Client: The target is a DUF4907 domain-containing protein from Chitinophaga: MIKITKQRVFMIAGLLLLATILFQGWQRQQSAPAKMAVTGNIRLEPYAIGAGWGYRVYVNDRRFINQDQVPALSGKHVFANRDEAMRVGNLVVEKIRHQELPYVTIAELQALQVSAAVKE

My starting minibinder is: NSARVTLEIVEEDGELTFRLLREEDGKPDYVFFQRFDLEGLSDEEIEELKRRFAELFEEIAAAQ

Structure prediction before any mutation:
């Protein structure tokens, strides 16, 4: 028969307190990302590449994204025109502004009427 | 028949690429593809992106 003494109860409580402190620190890091200032100055720039278009996203004058092909499609597709590149680039910029992960799905490309995605 | 998802993280030619592939009945398809310029990223930003894409992967995998 195992008997739990007051000393063992205090050690268990101490370990739980330490775990709580570590969990709170970990959770605080999750809810308050240190890179909030990175979203203060975002610039979207379309550019011509080959027979089509791509886009670049700058954050605080650093080149953050250089997208030379339509995302979420297999193969190397360029945007057919400047407006398509800008529509997708603006979606990515808005995700960055909302601290969301700036990825693009094929459903989003279709909703933005990107010609390469509509053929699929 | 079950769907299988894979997160690929590739650092190549000055780029950091995240690809989520879904394989259904042996047929791969992209869920997403996003590429970042490594020269414009700090080490902290790279690790944050990896962490966030890993979280997204776990969410998508759990929904399969």
């Amino acid at each position: 028969m195992i008997k739990i003494t007051k000393q063992r109860v205090f050690m268990i409580a101490g370990l739980l307190l330490l775990a709580t402190i570590l969990f709170q620190g970990w959770q605080r890091q999750q809810s308050a990302p240190a890179k909030m200032a990175v979203t203060g100055n975002i610039r979207l720039e379309p550019y011509a590449i080959g027979a089509g278009w791509g886009y670049r996203v700058y954050v605080n004058d650093r080149r953050f994204i250089n997208q030379d092909q339509v995302p979420a499609l297999s193969g190397k597709h360029v945007f057919a025109n400047r407006d398509e590149a800008m529509r997708v680039g603006n979606l990515v910029v808005e995700k960055i502004r909302h601290q969301e992960l700036p990825y693009v799905t094929i459903a989003e490309l279709q909703a933005l009427q990107v010609s390469a995605a509509v053929k699929e | 028949n079950s769907a299988r998802v894979t997160l690929e993280i590739v650092e190549e030619d000055g780029e950091l690429t995240f690809r989520l592939l879904r394989e259904e009945d042996g047929k791969p398809d992209y869920v997403f593809f996003q590429r970042f310029d490594l020269e414009g990223l700090s080490d902290e930003e790279i690790e944050e992106l990896k962490r966030r894409f890993a979280e997204l992967f776990e969410e998508i995998a759990a929904a399969q």

How does it sit?

Consultant: Its third strand runs along the target, with binder Asp37 pairing backbones with target Phe64. Binder Arg35 and Asp37 form salt bridges to target Asp68 and Arg63, while the binder's helix rests on target Leu101 and Tyr103. All structures and binding changes here are computed predictions, not observations.

Client: What does Arg35Leu do on that strand?

Consultant: Computed binding goes down, so the start remains the baseline. Leucine cannot keep the salt bridge to target Asp68, a likely reason the variant finds no reliable pose.

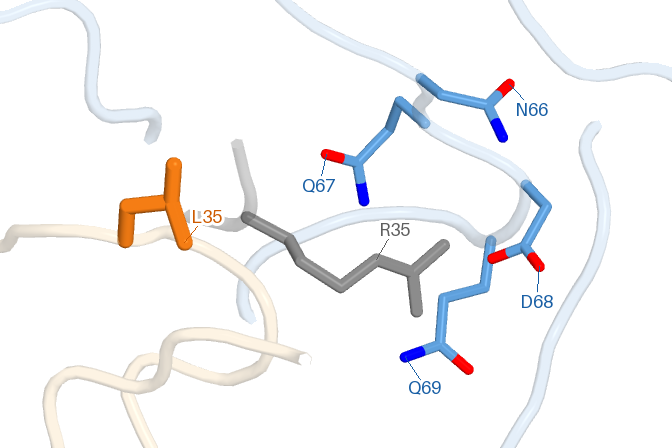
Arg35Leu overlaid on the earlier pose near target Asp68, with the old side chain gray, the new orange and target residues blue. Dashes in these pictures mark polar contacts in a single prediction; some don't hold up in repeat predictions, and the text doesn't count them.

Client: And Leu41Phe in the loop, with Leu49Met in the helix?

Consultant: The pair is predicted to be harmful and is dropped. Leu41 lies against target Phe64, and Leu49 only grazes target Leu101. The variant's placement is uncertain, and neither change can be singled out.

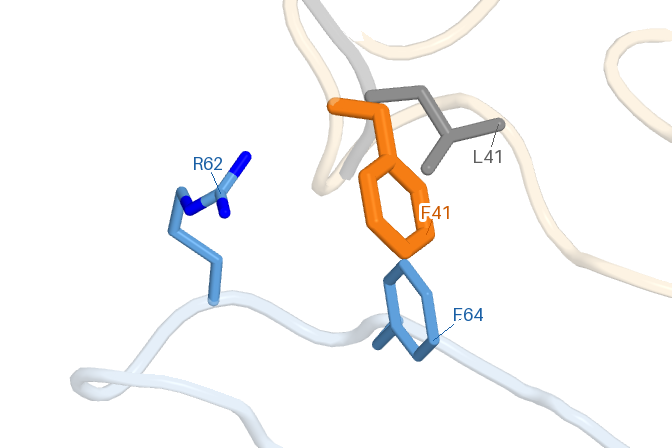
Leu41Phe overlaid on the earlier pose beside target Arg62 and Phe64.

Client: What about Tyr30Pro and Phe33Ser on the strand, plus Phe53Tyr in the helix?

Consultant: Together they are predicted to boost binding, and become the baseline. The pose shifts, with Pro30 adding target Ala72 to the old Leu73 and Ser74 contacts. Where Phe33 touched target Gln69, Ser33 hydrogen-bonds to the target's Ala72 backbone and pairs backbones with its Val104, perhaps because a smaller residue lets the strand approach. Tyr53 keeps target Leu101 but leaves Tyr103, and binder Gln34 loses its bond to target Gln67.

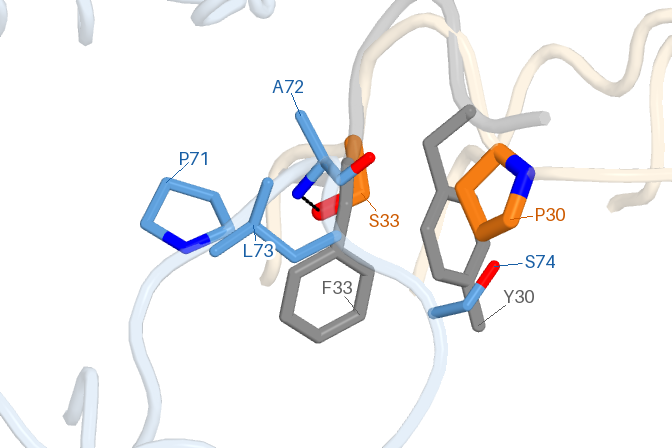
Tyr30Pro and Phe33Ser near target Ala72, Leu73 and Ser74, with the old binder overlaid on the new pose.

Client: Leu38Ile in the loop, with Glu48Tyr in the helix?

Consultant: This is expected to be a weaker binder, so the baseline stays. Neither original residue holds a steady contact. Tyr48 reaches target Ala34 and Lys35, but the binder shifts, losing its contacts with target Ala72 and Thr105. The new packing may come at the strand's expense.

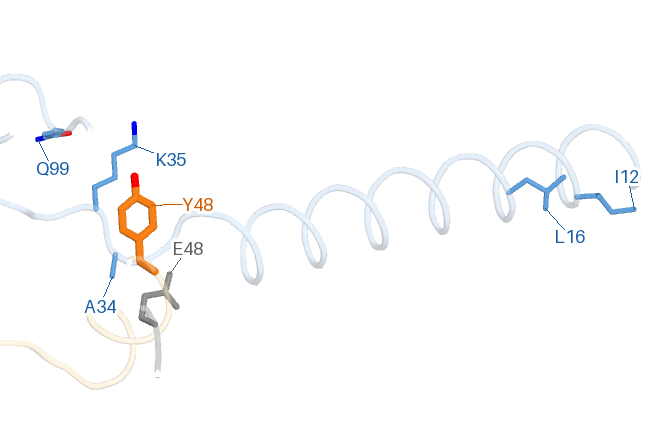
Glu48Tyr with target Ala34 and Lys35.

Client: Gln34Asn and Asp37Gln, both on the strand?

Consultant: They are predicted to diminish binding and are not kept. Gln34 packs against target Pro102 and Tyr103, while Asn34 hydrogen-bonds to their backbones. Neutral Gln37 touches more of the target but gives up the Arg63 salt bridge, and the shifted pose loses binder Ser33's pairing with target Val104. Those losses plausibly outweigh the gains.

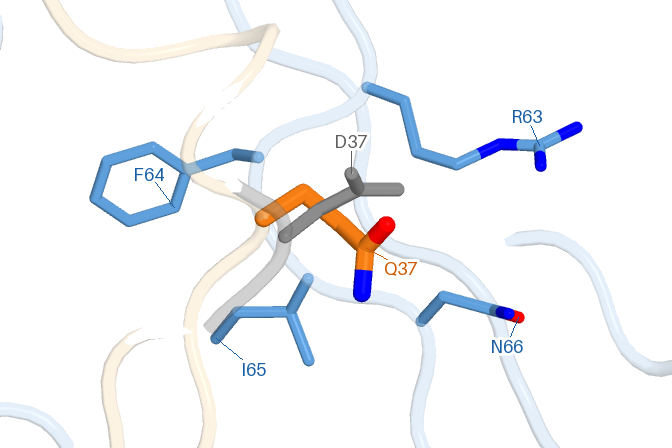
Asp37Gln beside target Arg63, Phe64, Ile65 and Asn66.

Client: Asp37Arg alone?

Consultant: Computed binding goes down sharply, and the change is discarded. No dependable pose emerges, probably because a positive charge now faces target Arg63 where a salt bridge stood.

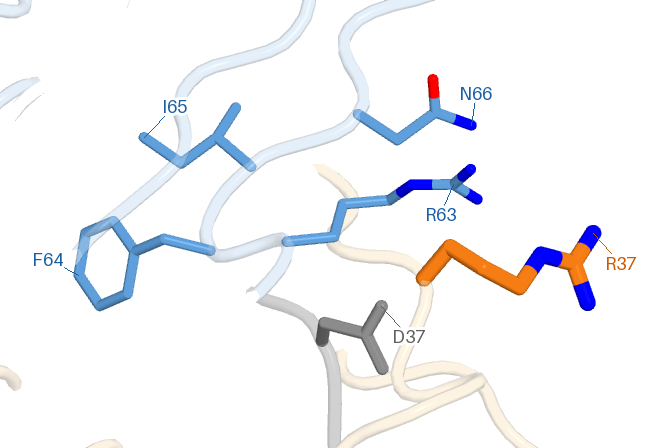
Asp37Arg near target Arg63 and Phe64.

Client: How about Gln34Ala?

Consultant: It is predicted to be very harmful, so Gln34 stays. The variant has no settled pose. Alanine is presumably too short to replace glutamine's packing against target Pro102 and Tyr103.

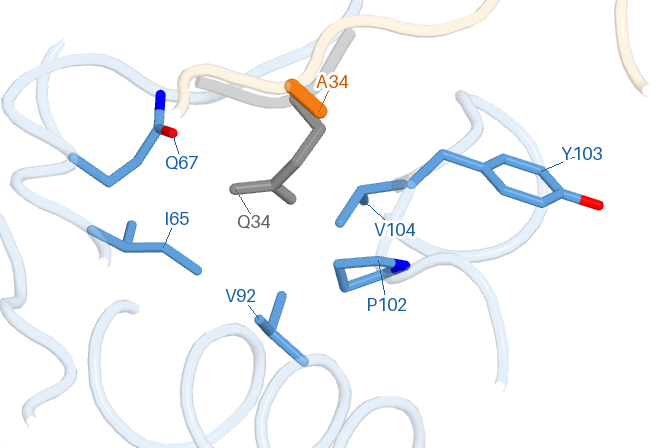
Gln34Ala overlaid on the earlier pose near target Pro102 and Tyr103.

Client: Glu39Asp in the loop, with Leu56Glu in the helix?

Consultant: Expect a much weaker binder; the baseline holds. Glu39 has no lasting contact, whereas Leu56 rests on target Leu101 and Tyr103. A charge on that hydrophobic patch could explain why no convincing pose appears, though the changes are not separated.

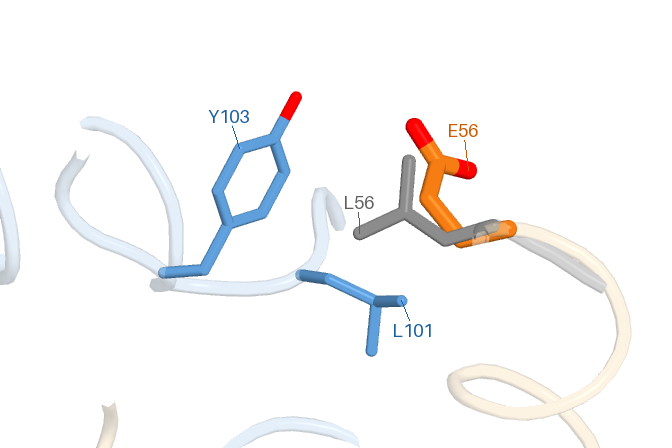
Leu56Glu overlaid on the earlier pose beside target Leu101 and Tyr103.

Client: Pro28Val, early in the strand?

Consultant: Computed binding goes up, making this the baseline. The pose shifts, but neither residue steadily touches the target, so contacts do not explain it. Valine generally suits strands better than proline, which may matter.

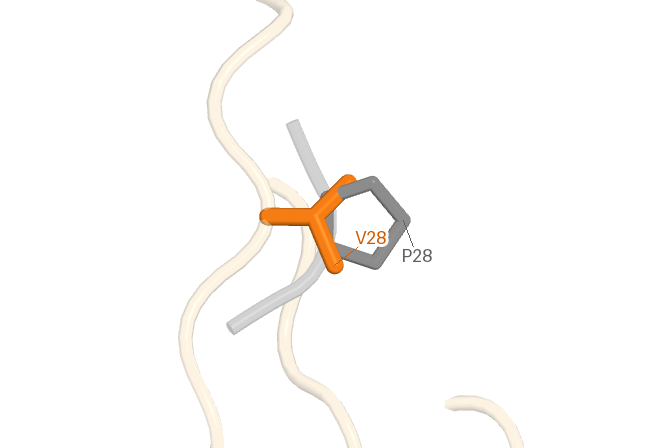
Pro28Val with the old binder overlaid on the new pose and no target residue close enough to draw.

Client: Phe32Leu and Asp37Glu on the strand, with Arg52Lys in the helix?

Consultant: The set is predicted to be helpful and carries forward. Leu32 keeps the packing on target Tyr103 and Thr105, and Glu37 preserves the salt bridge and backbone pairing. Arg52 lay against target Met36 and Leu101; Lys52 keeps Leu101 and hydrogen-bonds to the target's Pro33 and Lys35 backbones. Those bonds may contribute, but no change is isolated.

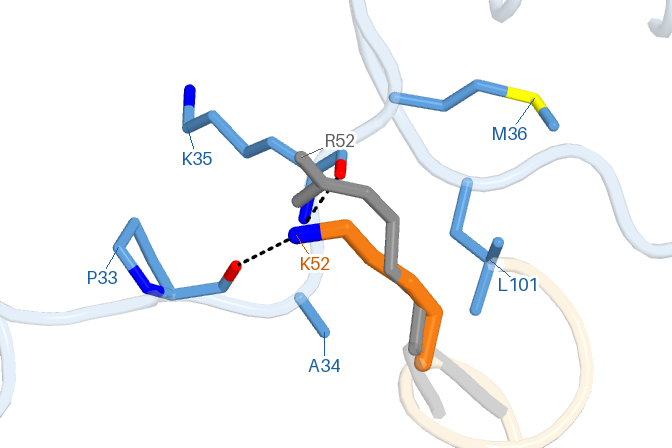
Arg52Lys with target Pro33, Ala34, Lys35, Met36 and Leu101.

Client: Then Lys52Ile?

Consultant: That is predicted to diminish binding greatly, so lysine stays. No clear pose remains. Short, branched isoleucine has no side-chain donor for the target's backbone, and probably lacks the reach of lysine or arginine.

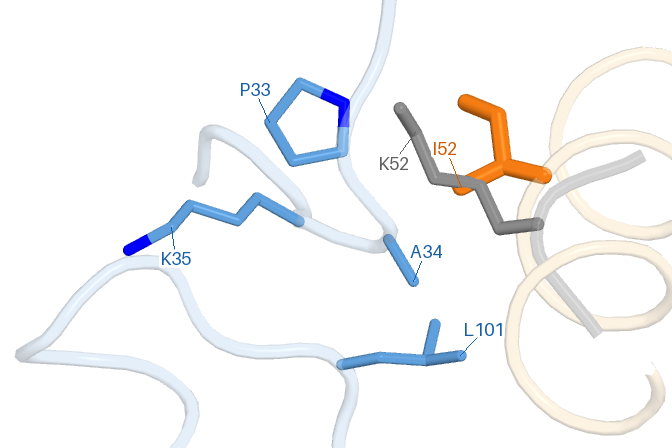
Lys52Ile overlaid on the earlier pose near target Pro33, Lys35 and Leu101.

Client: Glu55Phe, farther along the helix?

Consultant: Computed binding goes down steeply, leaving the baseline unchanged. Glu55 only brushes target Ala34, and the variant cannot be placed reliably. So slight a contact does not explain the drop.

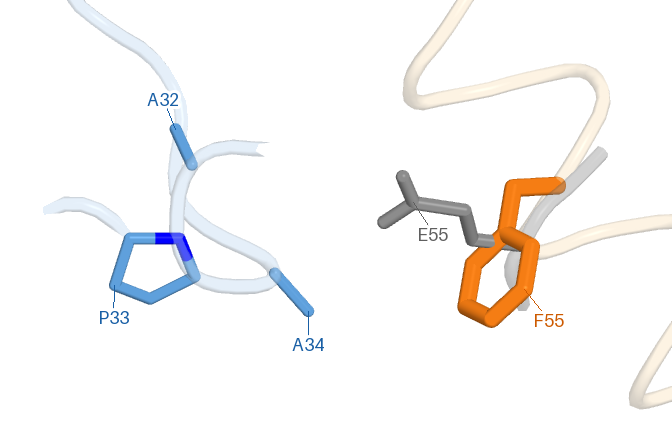
Glu55Phe near target Ala32, Pro33 and Ala34.

Client: Ser33Asp, Glu37Lys and Leu41Phe together?

Consultant: The result is expected to be a far weaker binder and is set aside. It has no trustworthy pose. The changes affect the hydrogen bond to target Ala72, the bridge to Arg63 and the packing on Phe64. Lys37 repeats the charge reversal of Asp37Arg, making it a suspect, but the others may contribute.

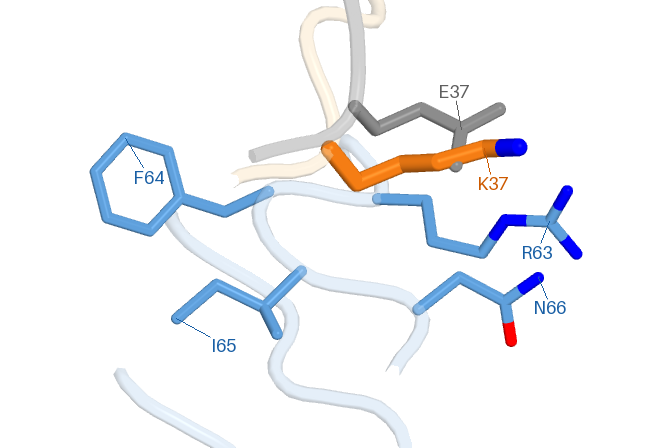
Glu37Lys overlaid on the earlier pose beside target Arg63 and Phe64.

Client: Asp29Thr and Phe36Tyr on the strand?

Consultant: These are predicted to boost binding, and both are kept. Position 29 makes no steady contact either way, and Tyr36 retains the ring's packing on target Phe64 and Pro102. Binder Gln34 gains a bond to the target's Pro102 backbone as Tyr53 loses one, Tyr53 regains target Tyr103, and Leu56 leaves target Leu101. These trades give no clear cause.

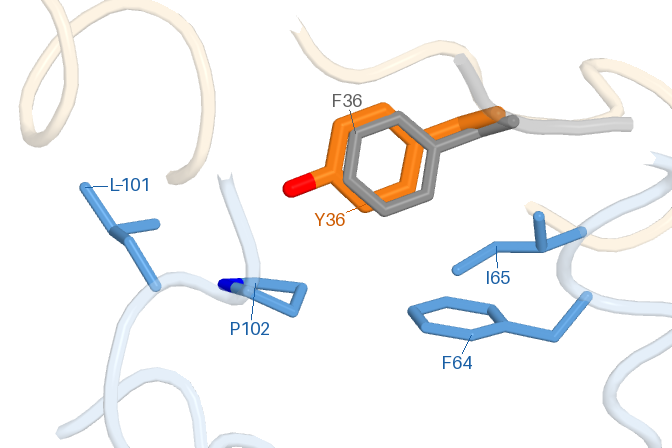
Phe36Tyr with target Phe64, Ile65, Leu101 and Pro102.

Client: Gly40Ala in the loop, with Phe57Lys in the helix?

Consultant: Computed binding goes up, giving a new baseline. Gly40 has no steady contact by now, while Ala40 meets target Phe64 as binder Leu41 lets go of it. The methyl group may suit that ring. Position 57 stays clear of the target, though an indirect effect is possible.

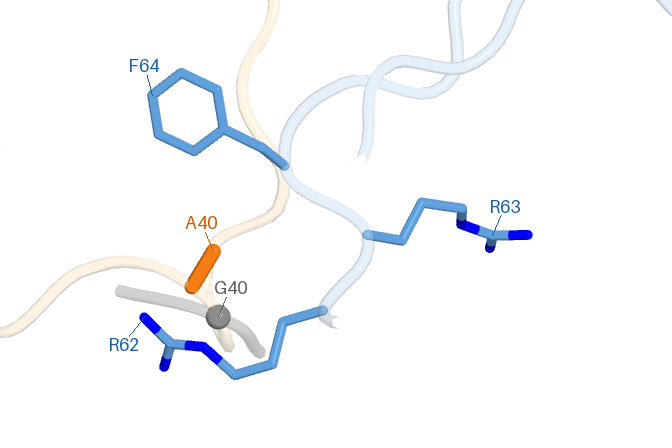
Gly40Ala beside target Arg62, Arg63 and Phe64.

Client: Pro30Tyr with Lys52Gln?

Consultant: The combination is predicted to be harmful and is dropped. Tyr30 keeps target Leu73 but trades Ile106 for Ala72 and Ser74. Gln52 still touches target Leu101 but lacks lysine's backbone hydrogen bond, by now to target Ala34. Either loss could matter.

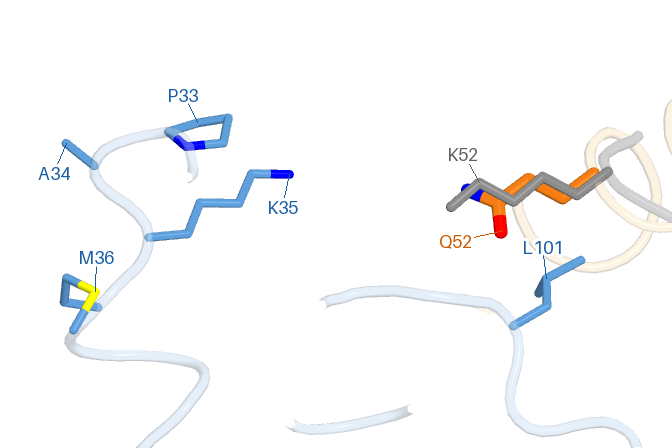
Lys52Gln near target Ala34, Lys35 and Leu101.

Client: Which design comes out best?

Consultant: The baseline reached with Gly40Ala and Phe57Lys is expected to be a much stronger binder than the start, with a confidently modelled interface. Its sequence is: NSARVTLEIVEEDGELTFRLLREEDGKVTPVLSQRYELEALSDEEIEELKRKYAELKEEIAAAQ

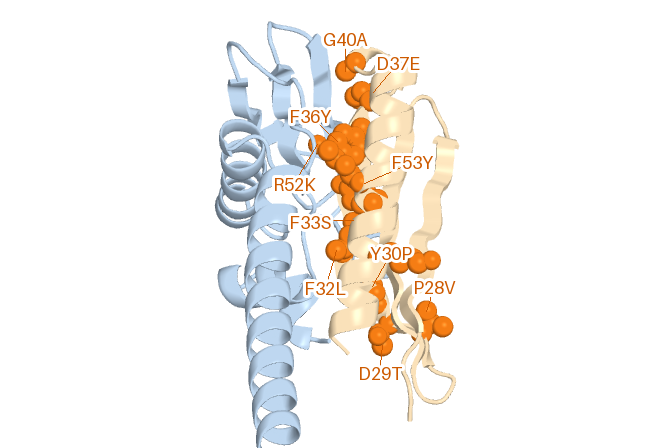
The final complex, with the target pale blue, the binder pale orange and side chains differing from the start as orange spheres.

Client: What does this target want from a binder?

Consultant: The predictions favor a strand that pairs backbones through binder positions 31, 33 and 37 with target Ile106, Val104 and Phe64. Along it, they favor serine at 33, glutamine at 34 against target Pro102 and Tyr103, arginine at 35 for target Asp68, and an acid at 37 for target Arg63.

The best design packs Pro30 on target Leu73 and Ile106, Leu32 on Tyr103 and Thr105, and Tyr36 and Ala40 on Phe64. Its helix covers target Leu101 and Tyr103 with Lys52, Tyr53 and Leu56, the lysine also bonding to the target's backbone. Many of these residues arrive in groups, so their individual value is uncertain. Away from the contacts, valine is favored over proline at 28.

The predictions argue against a positive charge at 37, leucine at 35, alanine at 34, isoleucine at 52 and phenylalanine at 55. Phenylalanine at 41 and an acid at 56 also look unfavorable, though they appear only alongside other changes.